# Side-chain changes in a minibinder against a DUF1330 protein

The target was a DUF1330 domain-containing protein from Pseudomonadota: MKGYLVLDFSITDFNVFKEYIEKIPQFIHQHGGKYIVQGVVPETMEGDWSPERLVILEFPSPEKAKAFLKDPDAQPLFAIRHDSTKSQLILLKDATRALQYYRDQPVT

The starting design was an 86-residue minibinder: MEEEIEELIEFLEEKLEEAKKAENPDKEVIDVFSSMIEMLEKLREGEEEKYPSVIMLLKPLIDFLRKKGLNEDADKIEEILEKLEQ

In silico complex, binder last:
């Protein structure tokens, strides 16, 4: 069962934020994570949710995603993100066996 | 896109050297240019899935430069961004 972190953010101080982007990928990879969506500007199709940028990280499990968020060595970088962005972060942890099965099917 | 990334790196390298040689060097501008060059070089080396997209970084970079009064630099980067968004 995969774990997904979804980050909705807007950058308020680019000079401060850049250190986070430079350094956080190593911590993501140390916990087995990877970028699925690399900070793209989403197009709103319905409603008034209009994120400026969206990141989706995939981890081998929800526990790995939580371990990444609790990594003491990454906390200074998370503080940098909090100080340099207006952001919201959620974890998708209730993926079912059916979700994993559907994902593994070929998409043509 | 590879050509646009090379164009960005070359432009930023030129502007970084100009910023270092200014009468009153702006450390924030120097630090931003240096970091952007490093990230763009990682992307050029094919580590794309490891890092956020370059497009995500260019608009905030343009905004930063305009706040610094570096409007000609911002205009050039905006021109390159438009090519990438085609």
């Amino acid at each position: 069962m995969k774990g997904y972190l979804v980050l909705d953010f807007s950058i308020t101080d680019f000079n401060v934020f850049k250190e986070y982007i430079e350094k956080i990928p190593q911590f993501i990879h140390q916990h087995g994570g990877k970028y699925i969506v690399q900070g793209v500007v989403p197009e709103t199709m319905e409603g008034d949710w209009s994120p400026e940028r969206l990141v989706i990280l995939e981890f081998p499990s929800p526990e790995k995603a939580k371990a990444f968020l609790k990594d003491p060595d990454a906390q200074p970088l998370f503080a940098i993100r909090h100080d340099s962005t207006k952001s919201q972060l959620i974890l998708l942890k209730d993926a079912t066996r059916a979700l994993q099965y559907y994902r593994d099917q070929p998409v043509t | 896109m590879e050509e646009e990334i090379e164009e960005l790196i070359e432009f930023l390298e030129e502007k970084l050297e100009e910023a270092k040689k200014a009468e009153n060097p702006d450390k924030e501008v120097i630090d931003v240019f240096s970091s952007m060059i490093e990230m763009l070089e990682k992307l050029r080396e094919g580590e794309e899935e490891k890092y956020p997209s370059v497009i995500m970084l260019l608009k905030p970079l343009i905004d930063f430069l305009r706040k610094k009064g570096l409007n000609e630099d911002a205009d050039k980067i905006e021109e390159i961004l438009e090519k990438l968004e085609q």

The site on the target combined helical residues (F14, N15, F17, K18, I21, E22, P25, H29) with strand residues (F9, I11, Y35, Q38, G39, V40, R53, V55), offering both hydrophobic surface and polar partners.

All structures and binding changes here were predicted, not measured. Each variant was made from the best design so far, called the baseline, and compared with it.

## V32A

Binder V32, in helix 2, had no assignable contacts because the starting design could not be placed reliably on the target. In the V32A variant, predicted recognition of the target was better. A32 rested against target F14 and made a backbone hydrogen bond to N15, suggesting that the smaller side chain let the helix approach closely. V32A became the baseline.

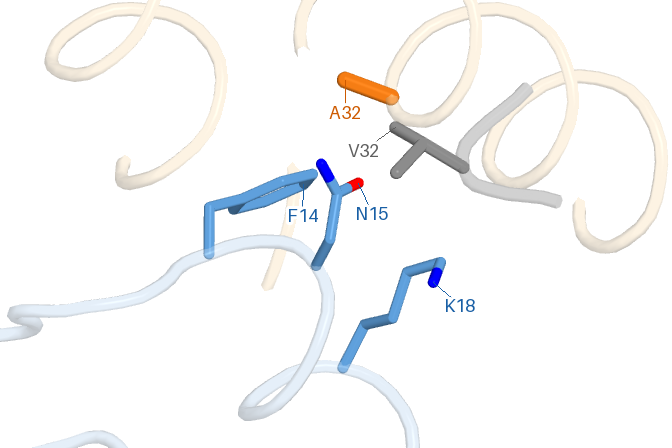
V32A beside target F14, N15 and K18, with the old side chain gray, the new one orange and target residues blue. These views use one predicted model apiece and draw its polar contacts as dashes; a bond that most other predictions lack is treated as absent in the text.

## M56I

Binder M56, in helix 3, lay against target I21, Y35 and Q38. From what the model said, M56I likely had no real effect on binding. Isoleucine kept those partners, and binder P52 gained contact with target Y35. Either hydrophobic side chain apparently served, and the baseline kept methionine.

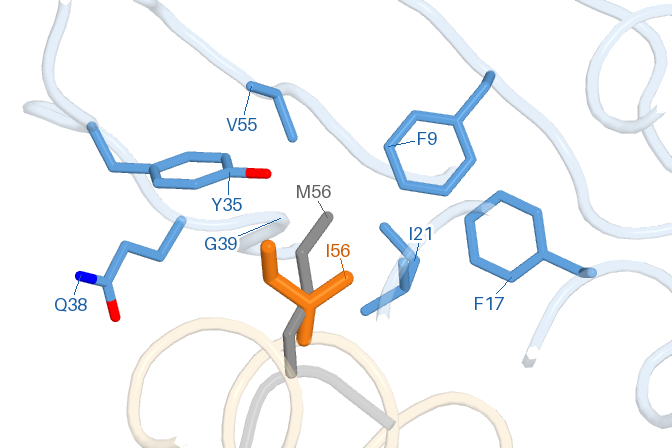
M56I among target F17, I21, Y35 and Q38.

## D31N

Binder D31, in helix 2, only grazed target N15. Introducing D31N left predicted affinity about the same. The neutral amide made fuller contact with N15, but neither that nor losing the charge seemed to matter, and it was not kept.

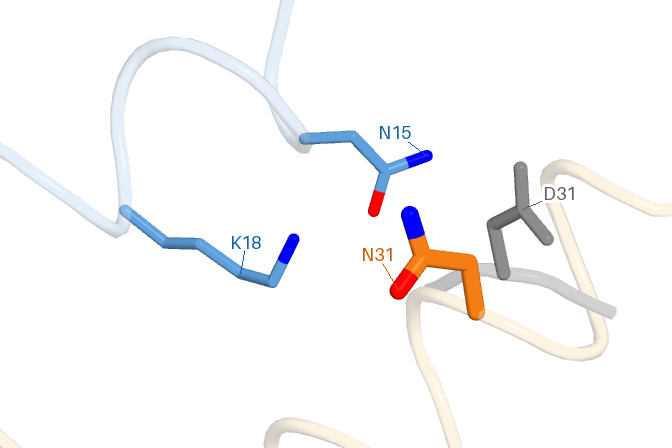
D31N near target N15 and K18.

## L61W

Binder L61, in helix 3, contacted target F14. In the L61W variant, modelled recognition was far poorer. No reliable binding arrangement remained, possibly because the bulky indole could not fit where leucine had.

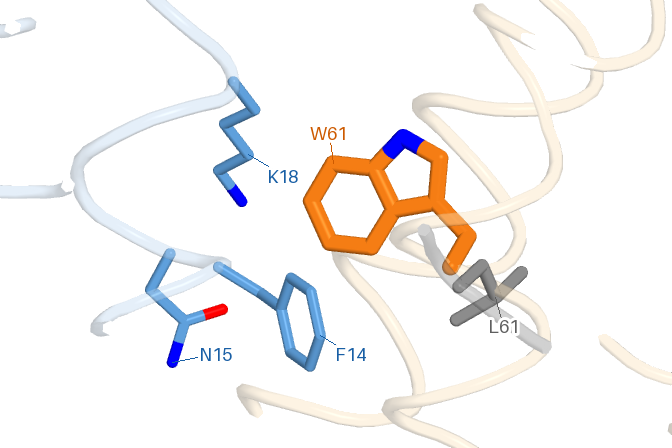
L61W with target F14, N15 and K18.

## F64I

A turn further along, binder F64 also met target F14. According to the model, F64I likely diminished binding. The binder's placement became uncertain, so contacts could not explain the loss, but isoleucine may have lacked the reach and flat face that let one aromatic ring pack against another.

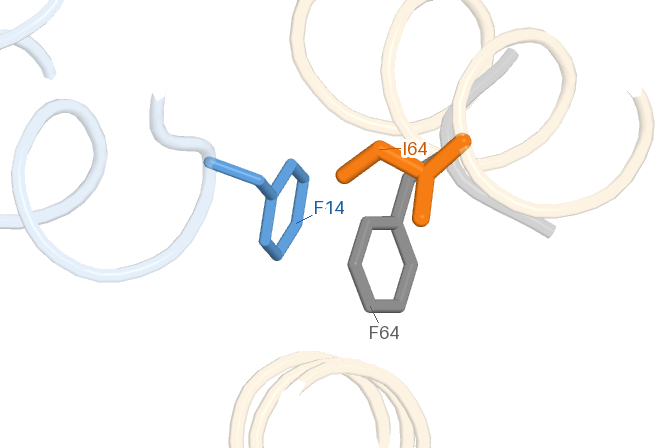
F64I beside target F14.

## L61V

This mutation shortened the binder leucine that lay against target F14. Introducing L61V greatly decreased predicted affinity, and the complex had no dependable geometry. Valine may have fallen short of the ring, and its beta-branching also suits helices less well.

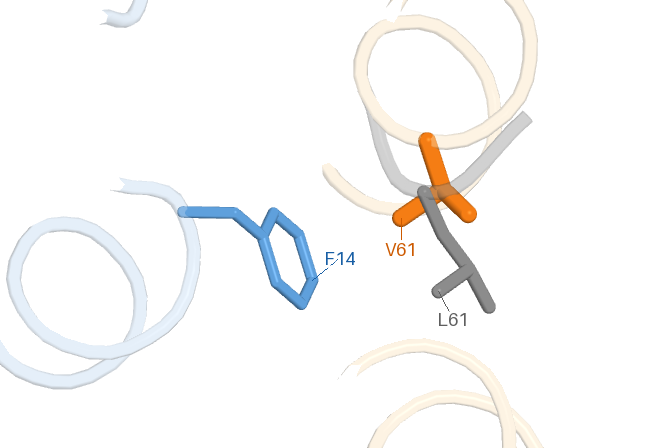
L61V next to target F14.

## S53Y

Binder S53, in helix 3, touched target I21 and hydrogen-bonded to its backbone. In the S53Y variant, computed recognition was essentially intact. Tyrosine covered target I21 and P25, but the hydrogen bond went, as did a salt bridge from binder D63 to target R53. Gains and losses may have cancelled, and serine stayed.

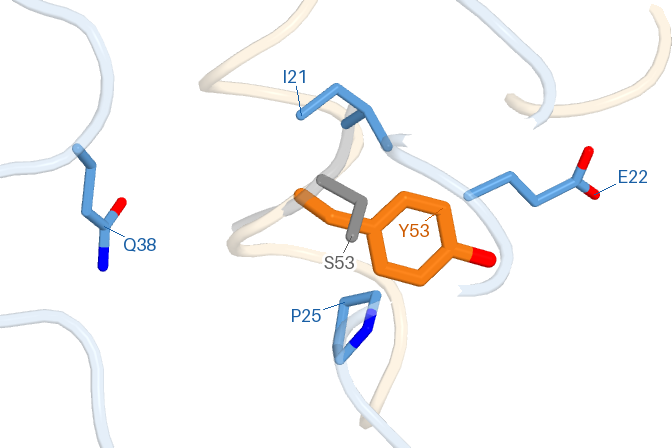
S53Y with target I21, E22, P25 and Q38.

## K42Q

Binder K42, in helix 2, formed a salt bridge with target E22. The model suggested that K42Q had little effect on binding. Glutamine hydrogen-bonded to E22 instead, while contacts shifted around binder S53 and M56. A neutral polar partner seemed sufficient, though the baseline retained lysine.

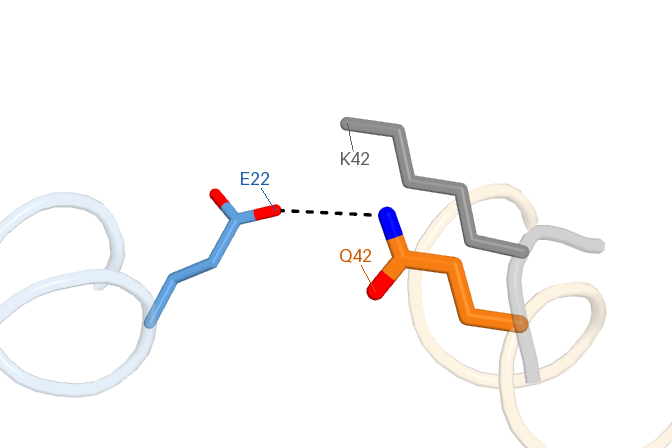
K42Q beside target E22.

## L61K

Here a lysine replaced the binder leucine contacting target F14. Introducing L61K sharply decreased expected affinity and left no trustworthy docking arrangement. Burying a charge against the ring was probably costly. Together with the tryptophan and valine results, this suggested that the position needed both leucine's shape and its hydrophobicity.

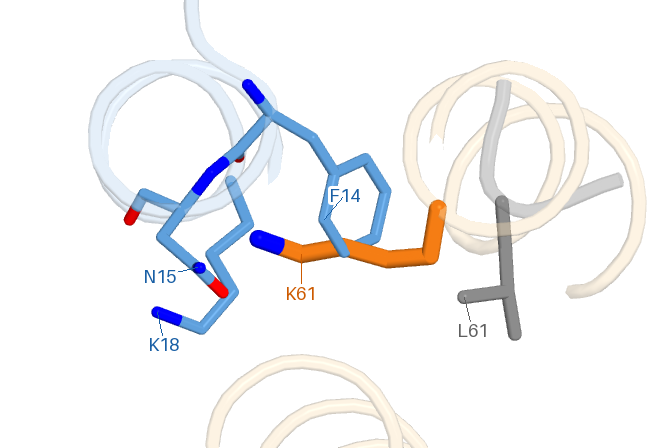
L61K laid onto the baseline's pose, with target F14, N15 and K18.

## K59R

Binder K59, in helix 3, made a backbone hydrogen bond to target R53. In the K59R variant, predicted recognition was better. Arginine only brushed R53, which did not explain the gain. Elsewhere, binder M36 reached target F14, binder M56 reached target F17, and binder S53 traded packing against target I21 for a hydrogen bond to Q38. A small resettling of the interface may have helped. K59R joined V32A in the baseline.

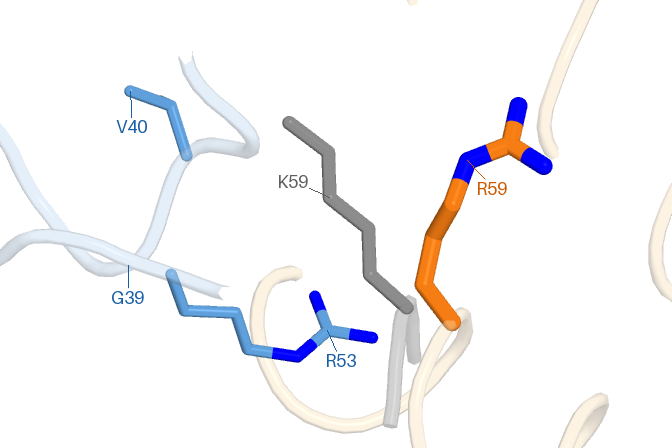
K59R near target G39, V40 and R53.

## D31S/M56I/P60G

In the baseline, binder D31 skimmed target N15 and K18, and binder M56 contacted target F9, F17, I21, Q38 and G39. Binder P60, within helix 3, sat against target I11, F14 and R53. From what the model said, D31S/M56I/P60G likely enhanced binding greatly.

S31 hydrogen-bonded to target N15, I56 nestled among target F17, I21, Y35 and Q38, and G60 made only glancing contact with target I11 and F14. Binder E38 gained a salt bridge to target K18, and binder P52 met target Y35 and Q38. Binder S35 and S53 lost their hydrogen bonds to target K18 and Q38, respectively, and binder M36 left target F14.

Proline lacks the backbone NH that a helix uses for hydrogen bonding, so removing it may have relieved strain. Still, no single mutation could take the credit, and M56I alone had been neutral on an earlier baseline. All three were carried forward.

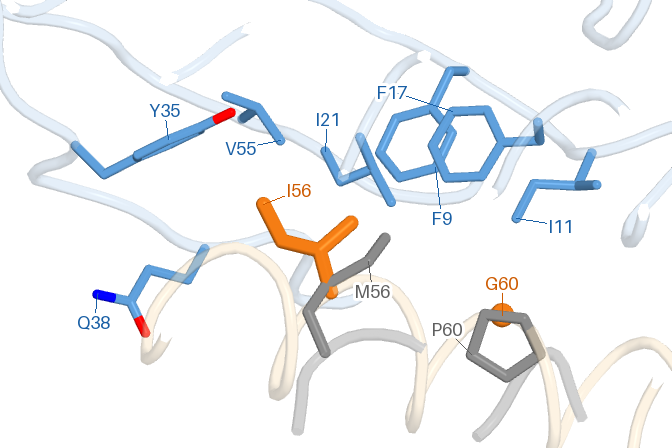
M56I and P60G with target F9, I11, F17, I21, Y35, Q38 and R53.

## I56A

Binder I56 contacted target F17, I21, Y35 and Q38. Introducing I56A decreased predicted affinity by a wide margin. Alanine kept I21 and Q38 but lost both aromatic partners, probably leaving a hydrophobic cavity. New backbone hydrogen bonds from binder P52 and R59 to target Q38 and R53 evidently did not compensate.

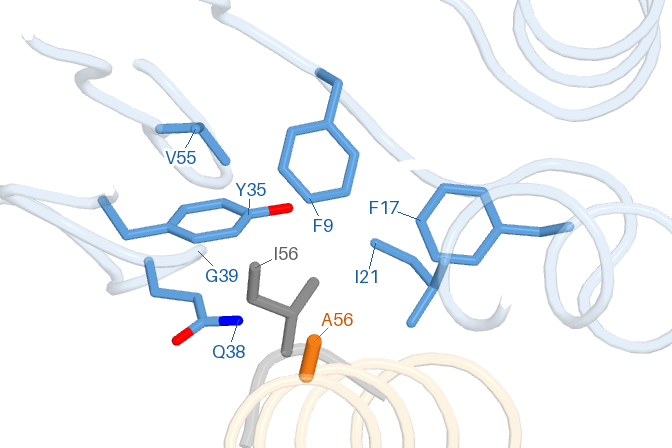
I56A among target F17, I21, Y35 and Q38.

## I56F

The same binder isoleucine, between the target's helical F17 and I21 and its strand residues Y35 and Q38, became phenylalanine. In the I56F variant, modelled recognition was far poorer. The ring added target F9, G39 and V55 to those partners, but binder P52 lost target Y35 and Q38, and binder L57 lost target F17. The larger residue may have propped its neighbours off the surface, so a side chain is best judged along with its surroundings.

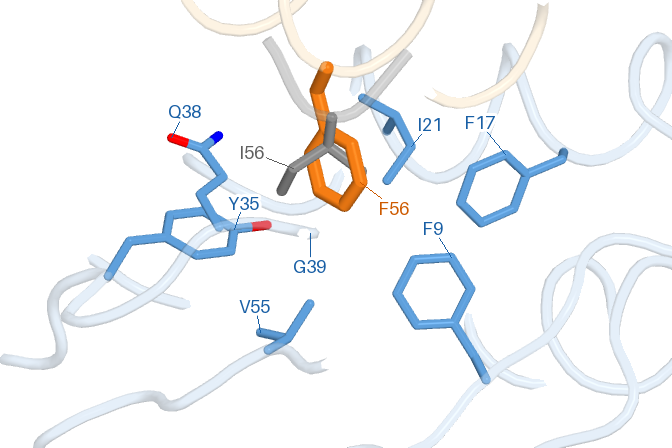
I56F with target F9, F17, I21, Y35, Q38, G39 and V55.

## E49M

Binder E49, in helix 3, had no consistent partner on the target. By the model's account, E49M likely made no appreciable difference to binding. Methionine reached target P25, but this contact was perhaps too peripheral to help, and glutamate stayed.

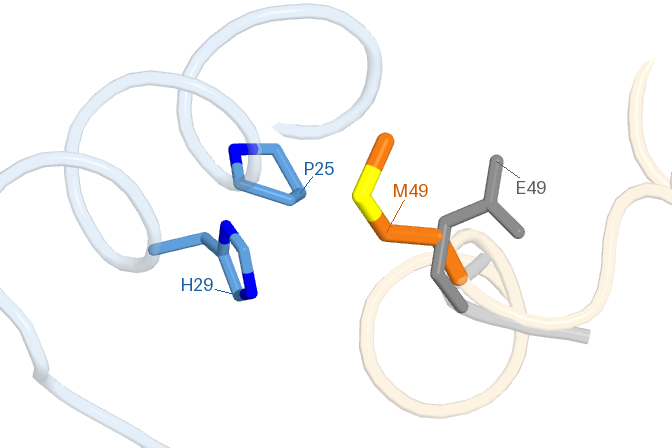
E49M near target P25 and H29.

## G60T

Binder G60 was only lightly in contact with target I11 and F14. Introducing G60T left computed affinity roughly unchanged. Threonine fitted against target F9, I11, F14 and F17 without a clear benefit, so glycine remained. This was compatible with the absence of proline mattering more than packing here, but did not prove it.

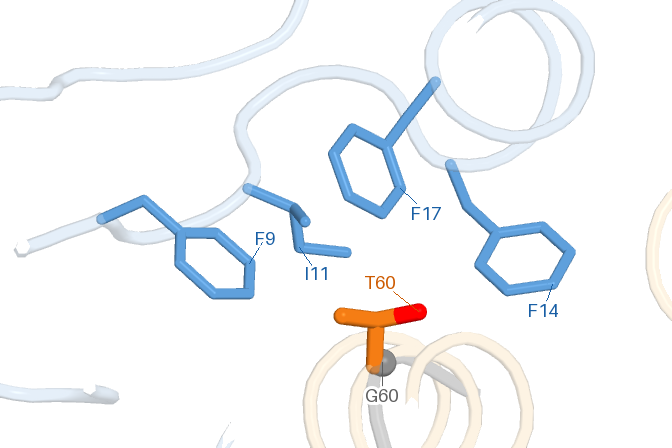
G60T with target F9, I11, F14 and F17.

## K50L

Binder K50, in helix 3, hydrogen-bonded to the backbone of target E22. In the K50L variant, predicted recognition was better. Leucine lay against E22 instead. Even glutamate has nonpolar carbons, and covering them may have been worth more than a hydrogen bond from a flexible lysine. K50L was kept.

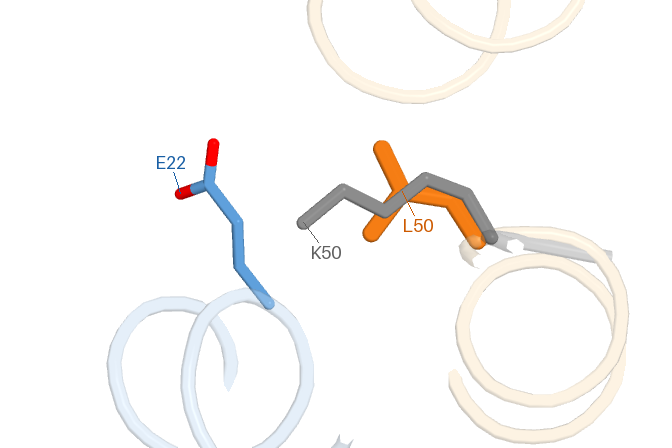
K50L beside target E22.

## The final design

The best design carried D31S/V32A/K50L/M56I/K59R/P60G. It had a confidently modelled interface and was predicted to bind far better than the start.

Its sequence was: MEEEIEELIEFLEEKLEEAKKAENPDKEVISAFSSMIEMLEKLREGEEELYPSVIILLRGLIDFLRKKGLNEDADKIEEILEKLEQ

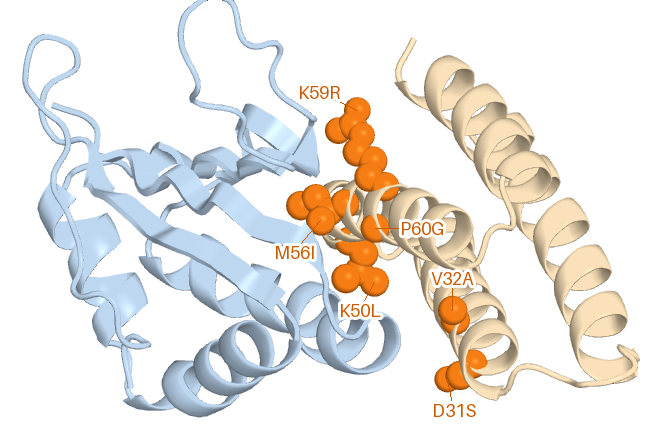
The final complex, with the target pale blue, the binder pale orange and side chains that differ from the start as orange spheres.

## What this target wants from a binder

The predictions favored close hydrophobic packing around target F14, supplied by a small alanine at binder position 32, leucine at 61 and phenylalanine at 64. They also favored a medium-sized hydrophobic residue at 56, isoleucine or methionine, against target F17, I21, Y35 and Q38, with binder P52 and L57 alongside.

Around that core, leucine at binder position 50 and arginine at 59 were preferred to lysine. Binder S31 and S35 hydrogen-bonded to target N15, while binder E38, K42 and D63 paired with target K18, E22 and R53, respectively, although glutamine served about as well at 42. Position 60 accepted glycine or threonine.

The predictions argued against tryptophan, valine or lysine at 61, isoleucine at 64, and either alanine or phenylalanine at 56. Reaching out to target P25 brought no clear gain. Overall, they favored side chains that fitted the core over those that simply touched more of the target.